Mutations in a helical minibinder against a Burkholderiaceae cupin domain

Target, an (S)-ureidoglycine aminohydrolase cupin domain-containing protein from Burkholderiaceae (possibly one domain of it): MNAFSTTPTISSERAPADIEHMIAGWETWHCDSSTFQHRYVPGATFYVVKGRARLSFAHGVQLDIEGGDFVSIGEGAEALWDIFAPIETRYTYHDGA

Starting minibinder, 88 residues: MSMAEIIRRFKRLQRRLFRYMARQLKRAGYNRKVKSYVAMTIATFLQLYRQAKEAPSEDEAQAIVRKARRVERRAKRRLRRIVRRILQ

Here is the predicted structure of the unmutated complex.
């Protein structure tokens, strides 16, 4: 893991079919349609169970997420969340390096 | 090697690593440190998979598979250490 980074990792990918046994024991979060800003301290990784949202970050970086997506956001990222359909995720916080 | 064969090799590597990580999660009682490392490793592998699929040549896709193998070896080593400390 790089001990020196100026840009947080931000990624979204389609989850594989076997993701469910990887996310056993992860926390559940759900949220109705809304808009809010959130700063990631620490970072987090989450699987989107259902819903639809757009996350906007610095420098024009934007993620459109929906059910089936696996999202990882590094510490220090600040996201504007626009939730278009009520979202449910399974998440875990990153532990410090 | 064809692009299709390269992608099949990647998927085999991914399945192997994901099954190993699932076993370590269970052994460690879904400990926070193991969950965190597994989560970050999954994210890395999914990005590498997309990069391999989108590679402009078989040579570049093969380089990504080699990188994925290095990531797999590192992940297995680190998870062994993390889990050992938890079960101590």
């Amino acid at each position: 893991m790089n001990a020196f980074s100026t840009t947080p990792t931000i990624s979204s990918e389609r989850a594989p079919a076997d993701i469910e046994h990887m996310i056993a024991g992860w926390e559940t979060w759900h949220c109705d349609s809304s808009t809010f800003q959130h700063r990631y301290v620490p970072g987090a990784t989450f699987y989107v169970v259902k819903g639809r949202a757009r996350l906007s970050f610095a420098h024009g970086v934007q993620l459109d997420i929906e059910g089936g997506d696996f999202v990882s956001i590094g510490e220090g990222a600040e996201a504007l969340w626009d939730i278009f359909a009520p979202i449910e995720t399974r998440y875990t916080y990153h532990d410090g390096a | 090697m064809s692009m299709a064969e390269i992608i099949r090799r990647f998927k085999r590597l991914q399945r192997r690593l994901f099954r190993y990580m699932a076993r370590q999660l269970k052994r460690a009682g879904y400990n926070r440190k193991v969950k965190s490392y597994v989560a970050m490793t999954i994210a890395t592998f999914l990005q590498l998979y997309r990069q391999a699929k989108e590679a402009p040549s078989e040579d570049e896709a093969q380089a990504i598979v080699r990188k994925a193998r290095r990531v797999e070896r590192r992940a297995k080593r680190r998870l062994r250490r993390i889990v050992r400390r938890i079960l101590q």

The target site included a short helix (His21 to Ala24), the loop residues Pro16, Gly25 and Trp26, strands bearing Glu13, Thr45 and Phe70, and the tail from His94 to Ala97. The binder's first helix lay against target Pro16 and Met22, and the following loop met target Ala24. Its second helix ran from the target's tail past Trp26 and Phe70 to Glu13. All structures and binding changes here were computational predictions, not laboratory observations.

Each design was made from the template, meaning the best design so far, initially the starting sequence.

1. M40R + R50K. In the binder's second helix, Met40 rested against target His94 and Arg50 formed a salt bridge with target Glu13. Predicted binding was greatly reduced. Arg40 kept the His94 contact and added a hydrogen bond to the target's Asp95 backbone, while Lys50 touched Glu13 without a salt bridge. The shorter lysine may have placed its charge less well, although neither mutation was tested alone.

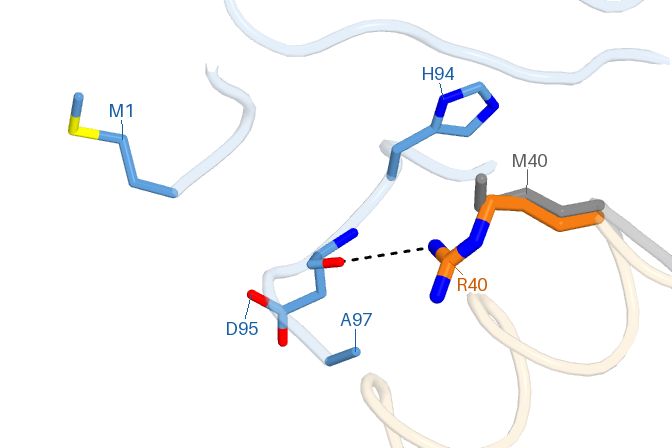
M40R near target His94, Asp95 and Ala97, with the old side chain gray, the new one orange and target residues blue. Throughout, dashed lines are the polar contacts of just the one model drawn; only those that persist from model to model count as bonds in the text.

2. R32A + K35T. Early in the second helix, binder Arg32 grazed target Asp95, while binder Lys35 lay against target Trp26 and hydrogen-bonded to the Gly25 backbone. The pair sharply reduced predicted binding, and no reliable complex emerged. Threonine probably could not replace a lysine whose long chain covered an aromatic ring while reaching the target backbone.

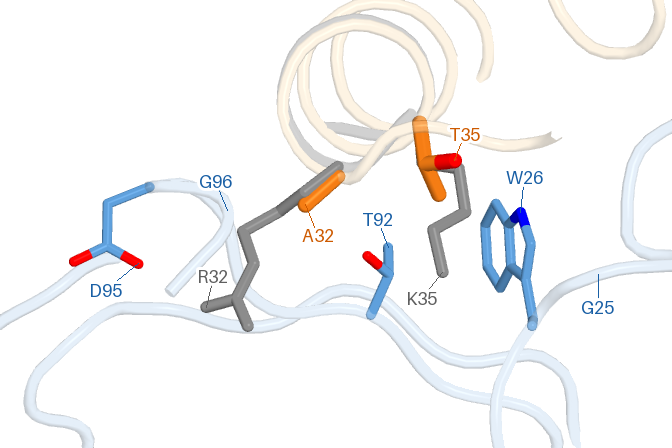
K35T + R32A beside target Gly25, Trp26 and Asp95.

3. L25F + Y30D. Leu25, in the binder's first helix, contacted target Met22, and Tyr30, in the binder's loop, contacted target Ala24. Predicted binding was much reduced. Phe25 reached both Met22 and Ala24, but Asp30 only brushed target Gly25, and binder Ile42 lost target Ile19. Exchanging a ring for a small charged group plausibly left this nonpolar patch poorly covered.

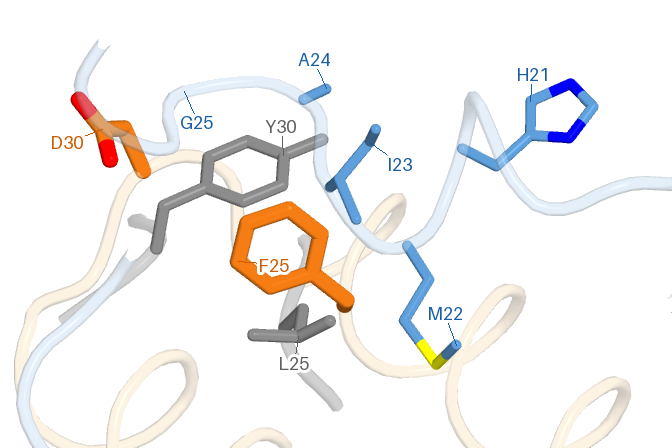
L25F + Y30D along target residues His21 to Gly25.

4. Y30V + M40A. The binder's Tyr30 sat against target Ala24, and its Met40 against target His94. This design had reduced predicted binding. Neither Val30 nor Ala40 kept a consistent contact, suggesting that both were too short to reach the target, though their shares of the loss were unresolved.

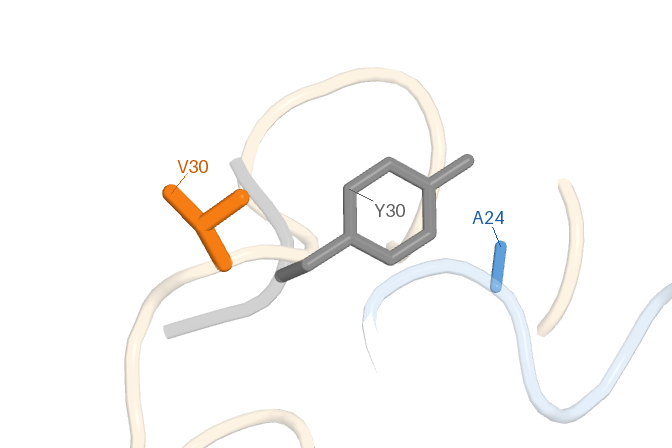
Y30V next to target Ala24.

5. A39F + R78E. Binder Ala39, in the second helix, fitted against target Trp26 and Thr45, whereas Arg78, in the third helix, had no lasting target contact. Predicted binding was reduced by a wide margin. The binder could not be placed with confidence. A likely cause was a phenyl ring crowding a space that had held only a methyl group, although the charge reversal at position 78 may have contributed.

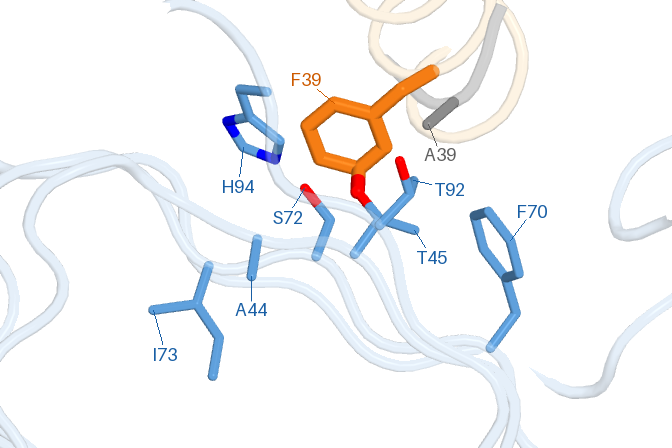
A39F among target Thr45, Phe70, Ser72, Thr92 and His94.

6. F18L + A22S. On the binder's first helix, Phe18 covered target Pro16 and Met22, and Ala22 lightly touched target His21 and Met22. The mutations reduced predicted binding. Leu18 and Ser22 kept the same partners, while binder Ile42 lost target Ile19. The contacts explained little, but a flat ring may suit the proline and methionine surface better than leucine does.

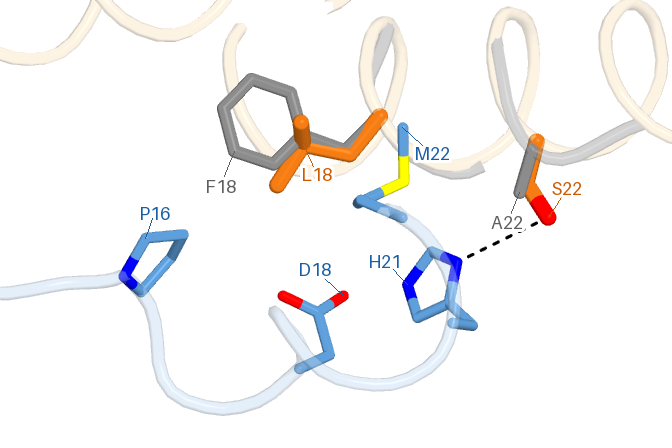
F18L + A22S facing target Pro16, His21 and Met22.

7. K35F + Q47A. Binder Lys35 engaged the target's Gly25 backbone and Trp26, and binder Gln47, farther along the second helix, skimmed target Ser11 and Glu13. A large reduction in predicted binding followed, with no dependable bound arrangement. Phenylalanine offers nonpolar surface but no side-chain hydrogen bond, so the loss of lysine's polar tip was a plausible cause.

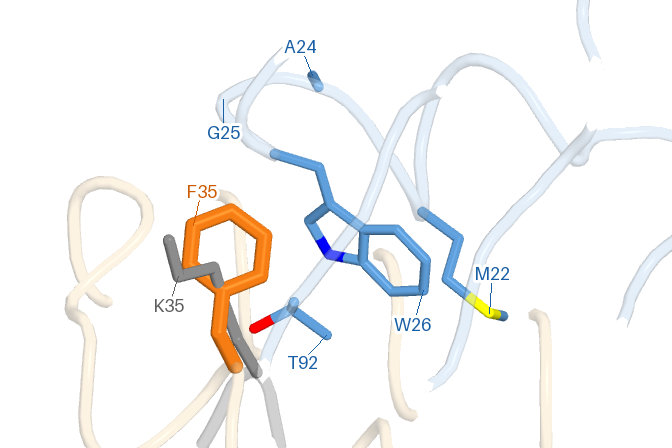
K35F near target Gly25, Trp26 and Thr92.

8. M21Q + A22I + K35V. Binder Met21 leaned on target Met22, binder Ala22 lay at the edge of target His21 and Met22, and binder Lys35 held target Gly25 and Trp26. Predicted binding was strongly reduced. The complex was too uncertain to assign contacts. Valine lacks lysine's reach and amino group, but added polarity at position 21 or bulk at 22 could also have mattered.

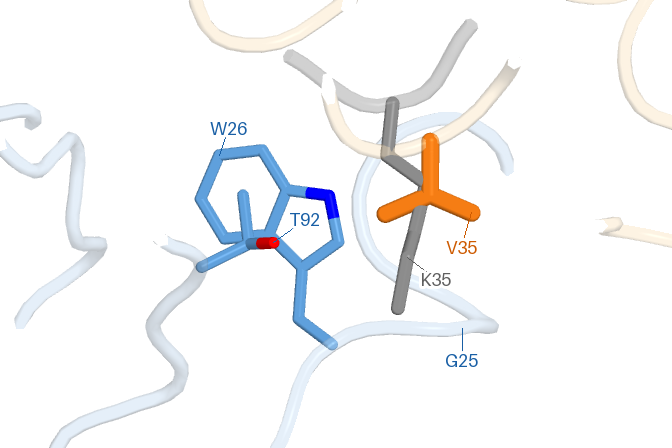
K35V with target Gly25, Trp26 and Thr92.

9. L25K + K35R. The binder's Leu25 made a hydrophobic contact with target Met22, and its Lys35 spanned target Gly25 and Trp26. Here predicted binding was greatly reduced, and the binder found no well-defined position. Placing a charge against methionine may have been costly, or arginine's broader tip may have fitted poorly at position 35. The pair could not distinguish these explanations.

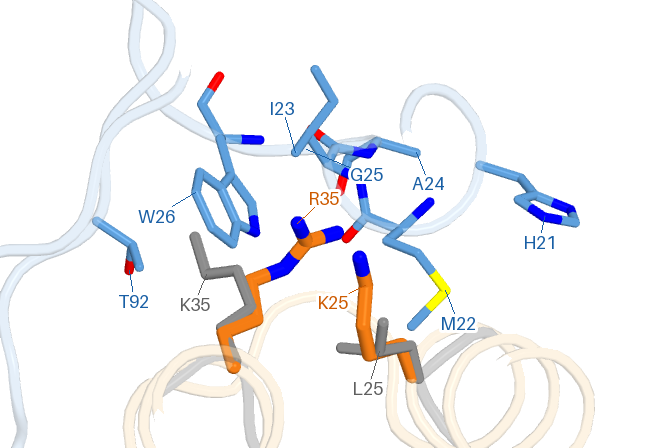
K35R + L25K laid onto the template's pose, near target Met22, Gly25 and Trp26.

10. Q14R + M40R. Gln14, in the binder's first helix, just reached target Pro16, and binder Met40 lay on target His94. Predicted binding was greatly improved, and this design became the template. Arg14 settled against Pro16, while Arg40 both contacted His94 and hydrogen-bonded to its backbone. Binder Lys35 gained a salt bridge with target Glu27, and binder Ala22 and Val38 closed onto target Met22. Binder Met21 and Ser36 lost target Met22 and Asp95, respectively. Arginine's long chain and hydrogen-bonding tip probably suited both sites. However, M40R had also appeared in design 1, so it did not guarantee a gain.

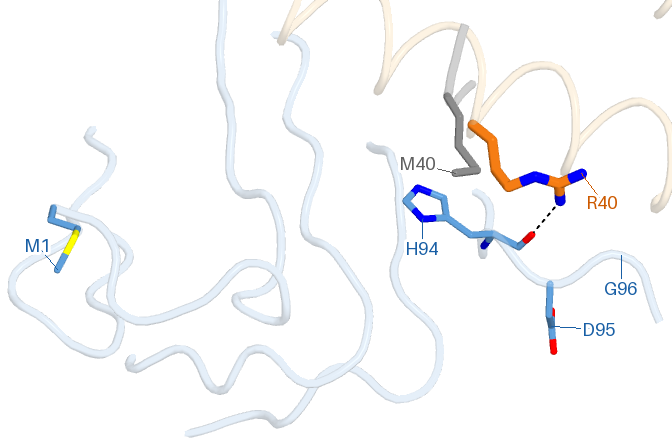
M40R beside target His94, Asp95 and Gly96.

11. Y30F + A39G + A43G. In the new template, binder Tyr30 covered target Ala24 and Gly25. Binder Ala39 touched target Thr92 and made a backbone hydrogen bond to target Thr45, while binder Ala43 grazed target Thr45, Ser72 and His94. Together the mutations improved predicted binding, and all three were carried into the template. Phe30 extended its contacts to target Trp26, Gly39 kept the hydrogen bond, and Gly43 remained in faint contact. Binder Arg32 and Ser36 gained hydrogen bonds to the target backbone between Tyr93 and Asp95, though binder Leu46 lost target Ser72. Glycine usually destabilizes helices, but removing the methyl groups may have let this one sit closer. No single mutation could be credited.

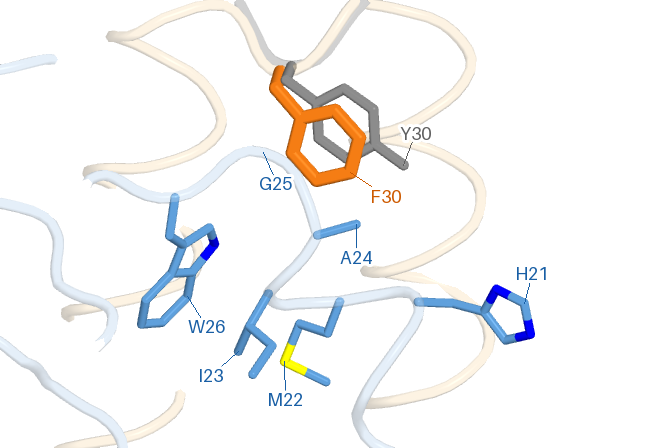
Y30F alongside target Ala24, Gly25 and Trp26.

12. R14Y + F30M. Binder Arg14 rested on target Pro16, and binder Phe30 spread across target Ala24, Gly25 and Trp26. Predicted binding was sharply reduced. Tyr14 still met Pro16, but Met30 retained only Gly25. The first helix gained some contacts, while binder Arg32 lost its hydrogen bond to the target's Asp95 backbone and binder Ser36 lost its packing against target His94. Flexible methionine was probably a poor substitute for the broad ring.

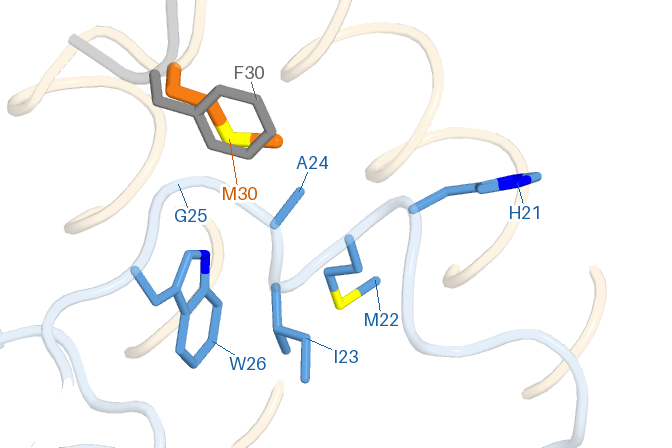
F30M opposite target residues His21 to Trp26.

13. F18L + L25E + G39A. Binder Phe18 and Leu25 shared target Met22, with Phe18 also on target Pro16, and the binder's Gly39 backbone hydrogen-bonded to target Thr45. The combination left predicted binding much reduced. Leu18 kept its partners, but Glu25 gave up Met22 for a hydrogen bond to target Trp26. Ala39 kept its hydrogen bond and added target Trp26 and Thr92, while binder Arg32 lost the target's Asp95 backbone. A charge beside the hydrophobic patch, or a methyl group nudging the helix outward, may have outweighed the new contacts.

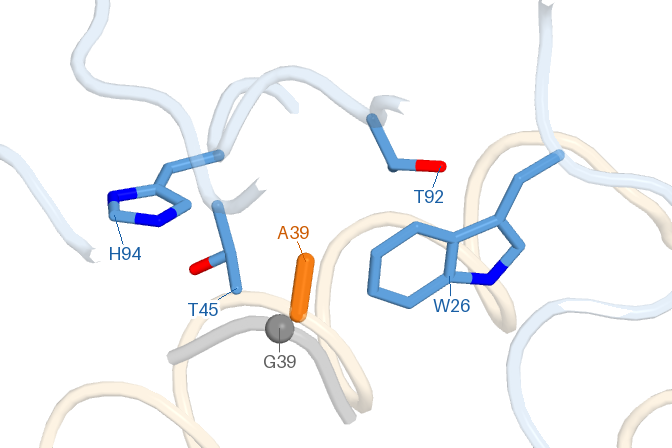
G39A amid target Trp26, Thr45, Thr92 and His94.

14. F18H + K33Y + Y49F. The binder's Phe18 contacted target Pro16 and Met22. In its second helix, Lys33 lay along target Gly96 and Ala97, and Tyr49 against target Glu13. Predicted binding was reduced. Each replacement kept the same partners, yet binder Arg32 and Ser36 lost hydrogen bonds to the target's Asp95 backbone, and Ser36 also to that of Tyr93. Tyr33 might have disturbed the tail, or His18 might have been too polar for its patch.

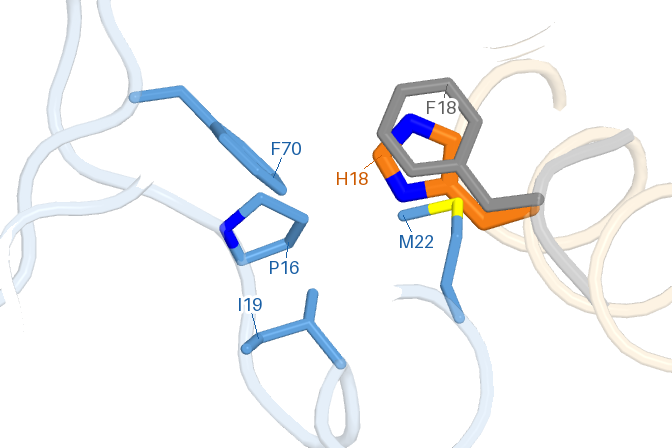
F18H near target Pro16, Ile19, Met22 and Phe70.

15. L25F + F30L. Binder Leu25 touched target Met22, and binder Phe30 covered target Ala24 through Trp26. Swapping the two side chains reduced predicted binding. Phe25 reached Met22, Ala24 and Trp26, but Leu30 only skimmed Ala24 and Gly25. Binder Arg19 gained a salt bridge with target Asp18, whereas binder Lys35 and Arg32 lost their hydrogen bonds to the target backbone. A ring at position 25 apparently could not stand in for one at 30.

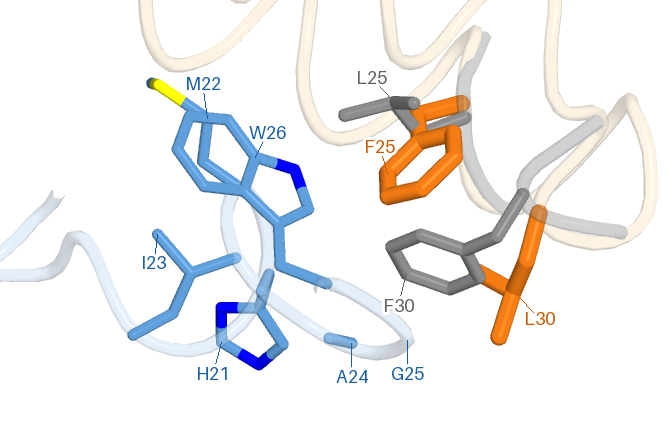
L25F + F30L around target Met22, Ala24, Gly25 and Trp26.

16. R14M + R78Y. Binder Arg14 lay on target Pro16, and binder Arg78 made marginal contact with target Ala97. The result was reduced predicted binding. Neither new side chain held a steady contact. Binder Arg15 took over Pro16, and binder Arg32 gained Ala97 but lost the target's Asp95 backbone. Removing two positive charges may have weakened attraction to a site bearing several acidic residues.

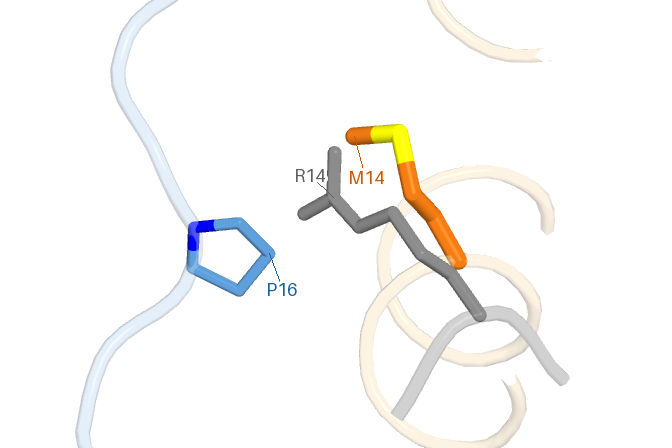
R14M with target Pro16.

17. F30Y + R32Y. Binder Phe30 sat over target Ala24, Gly25 and Trp26, while binder Arg32 held target Asp95 through a salt bridge and a hydrogen bond to its backbone. Predicted binding was essentially unchanged, and the template was kept. Tyr30 lost Trp26 but hydrogen-bonded to the target's His21 backbone. Tyr32 hydrogen-bonded to Asp95 and lay against it and target Gly96. The new interactions seemed roughly to offset those surrendered.

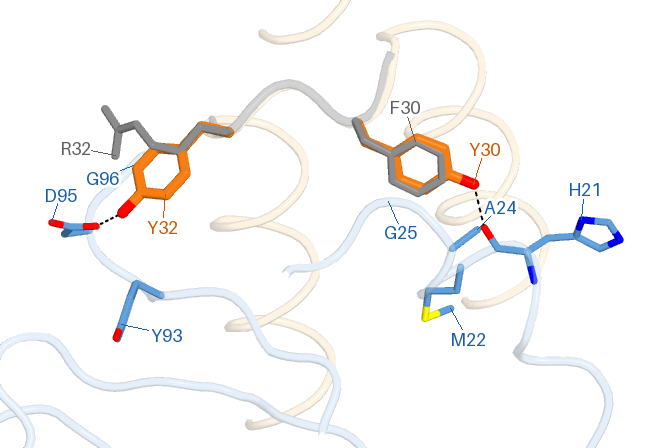
F30Y + R32Y near target His21, Ala24, Gly25, Asp95 and Gly96.

18. K33A + G39Q + R40T. Binder Lys33 contacted target Gly96 and Ala97, and binder Gly39 made its backbone hydrogen bond to target Thr45. Binder Arg40 rested on target His94 and hydrogen-bonded to the His94 and Ala97 backbones. Predicted binding was heavily reduced, and no trustworthy complex was obtained. Glutamine probably crowded the close approach at position 39, while the shorter residues at 33 and 40 may have released the tail.

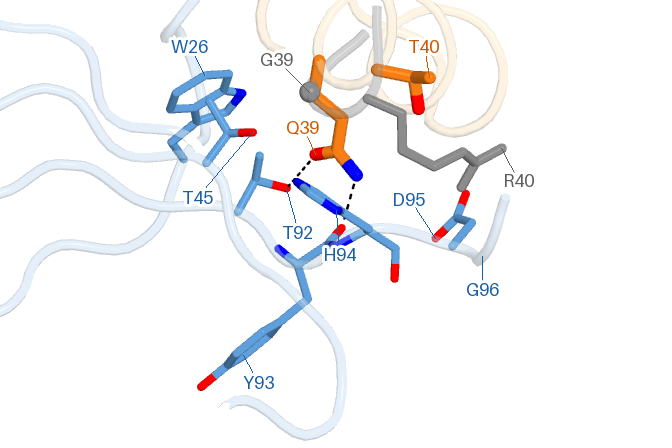
G39Q + R40T among target Trp26, Thr45, Thr92 and His94.

19. F30Y + G43L + R78V. Binder Phe30 covered target Ala24 through Trp26. The binder's Gly43 only brushed target Thr45 and Ser72, as its Arg78 did target Ala97. These mutations greatly reduced predicted binding. Leu43 reached target Phe70, Tyr30 kept only Gly25, and Val78 had no stable contact. The binder shifted, separating its Phe18, Ala22 and Leu25 from target Pro16, His21 and Met22, respectively. Because Tyr30 had been tolerated in design 17, bulk at position 43 was the likelier cause.

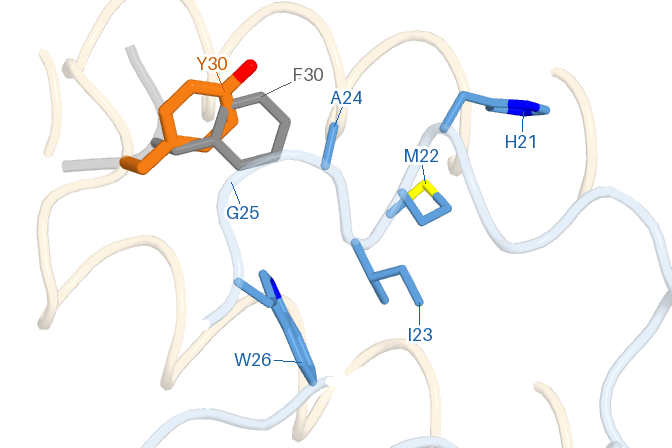
F30Y next to target residues His21 to Trp26.

Design 11 was the best overall. It carried Q14R + Y30F + A39G + M40R + A43G, with a confidently modelled interface and greatly improved predicted binding relative to the start.

Its sequence: MSMAEIIRRFKRLRRRLFRYMARQLKRAGFNRKVKSYVGRTIGTFLQLYRQAKEAPSEDEAQAIVRKARRVERRAKRRLRRIVRRILQ

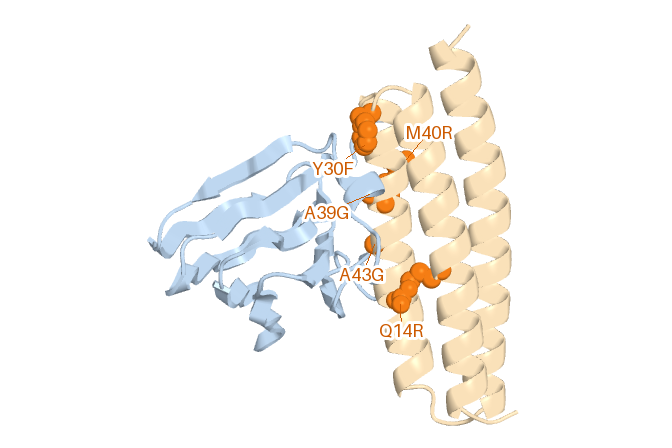
The whole final complex, with the target pale blue, the binder pale orange and side chains that differ from the start as orange spheres.

The predictions favored a binder that surrounded target Met22 with nonpolar side chains, here Phe18, Ala22, Leu25, Val38 and Ile42, and continued that surface onto target Phe70 with Ile42 and Leu46. They favored an aromatic ring at binder position 30 over target Ala24 and Gly25, and arginine at 14 beside target Pro16. Binder Lys35 combined packing, a hydrogen bond and a salt bridge across target Gly25 to Glu27. Every design that replaced it had greatly reduced predicted binding.

Along the binder's second helix, the preferred pattern was minimal side chains at 39 and 43, opposite target Thr45, with hydrogen-bond donors at 32, 36 and 40 to hold the target's tail. Arginine, serine and arginine filled those roles, and tyrosine at 32 was tolerated alongside F30Y. A positive partner for target Glu13 was also present, binder Arg50 at the start and Lys53 in the best design.

Since every design changed several residues, these preferences remained inferences. The predictions argued against bulk at binder positions 39 and 43, charge at 25, nonaromatic residues at 30, short side chains at 40 and any of the tested replacements for Lys35.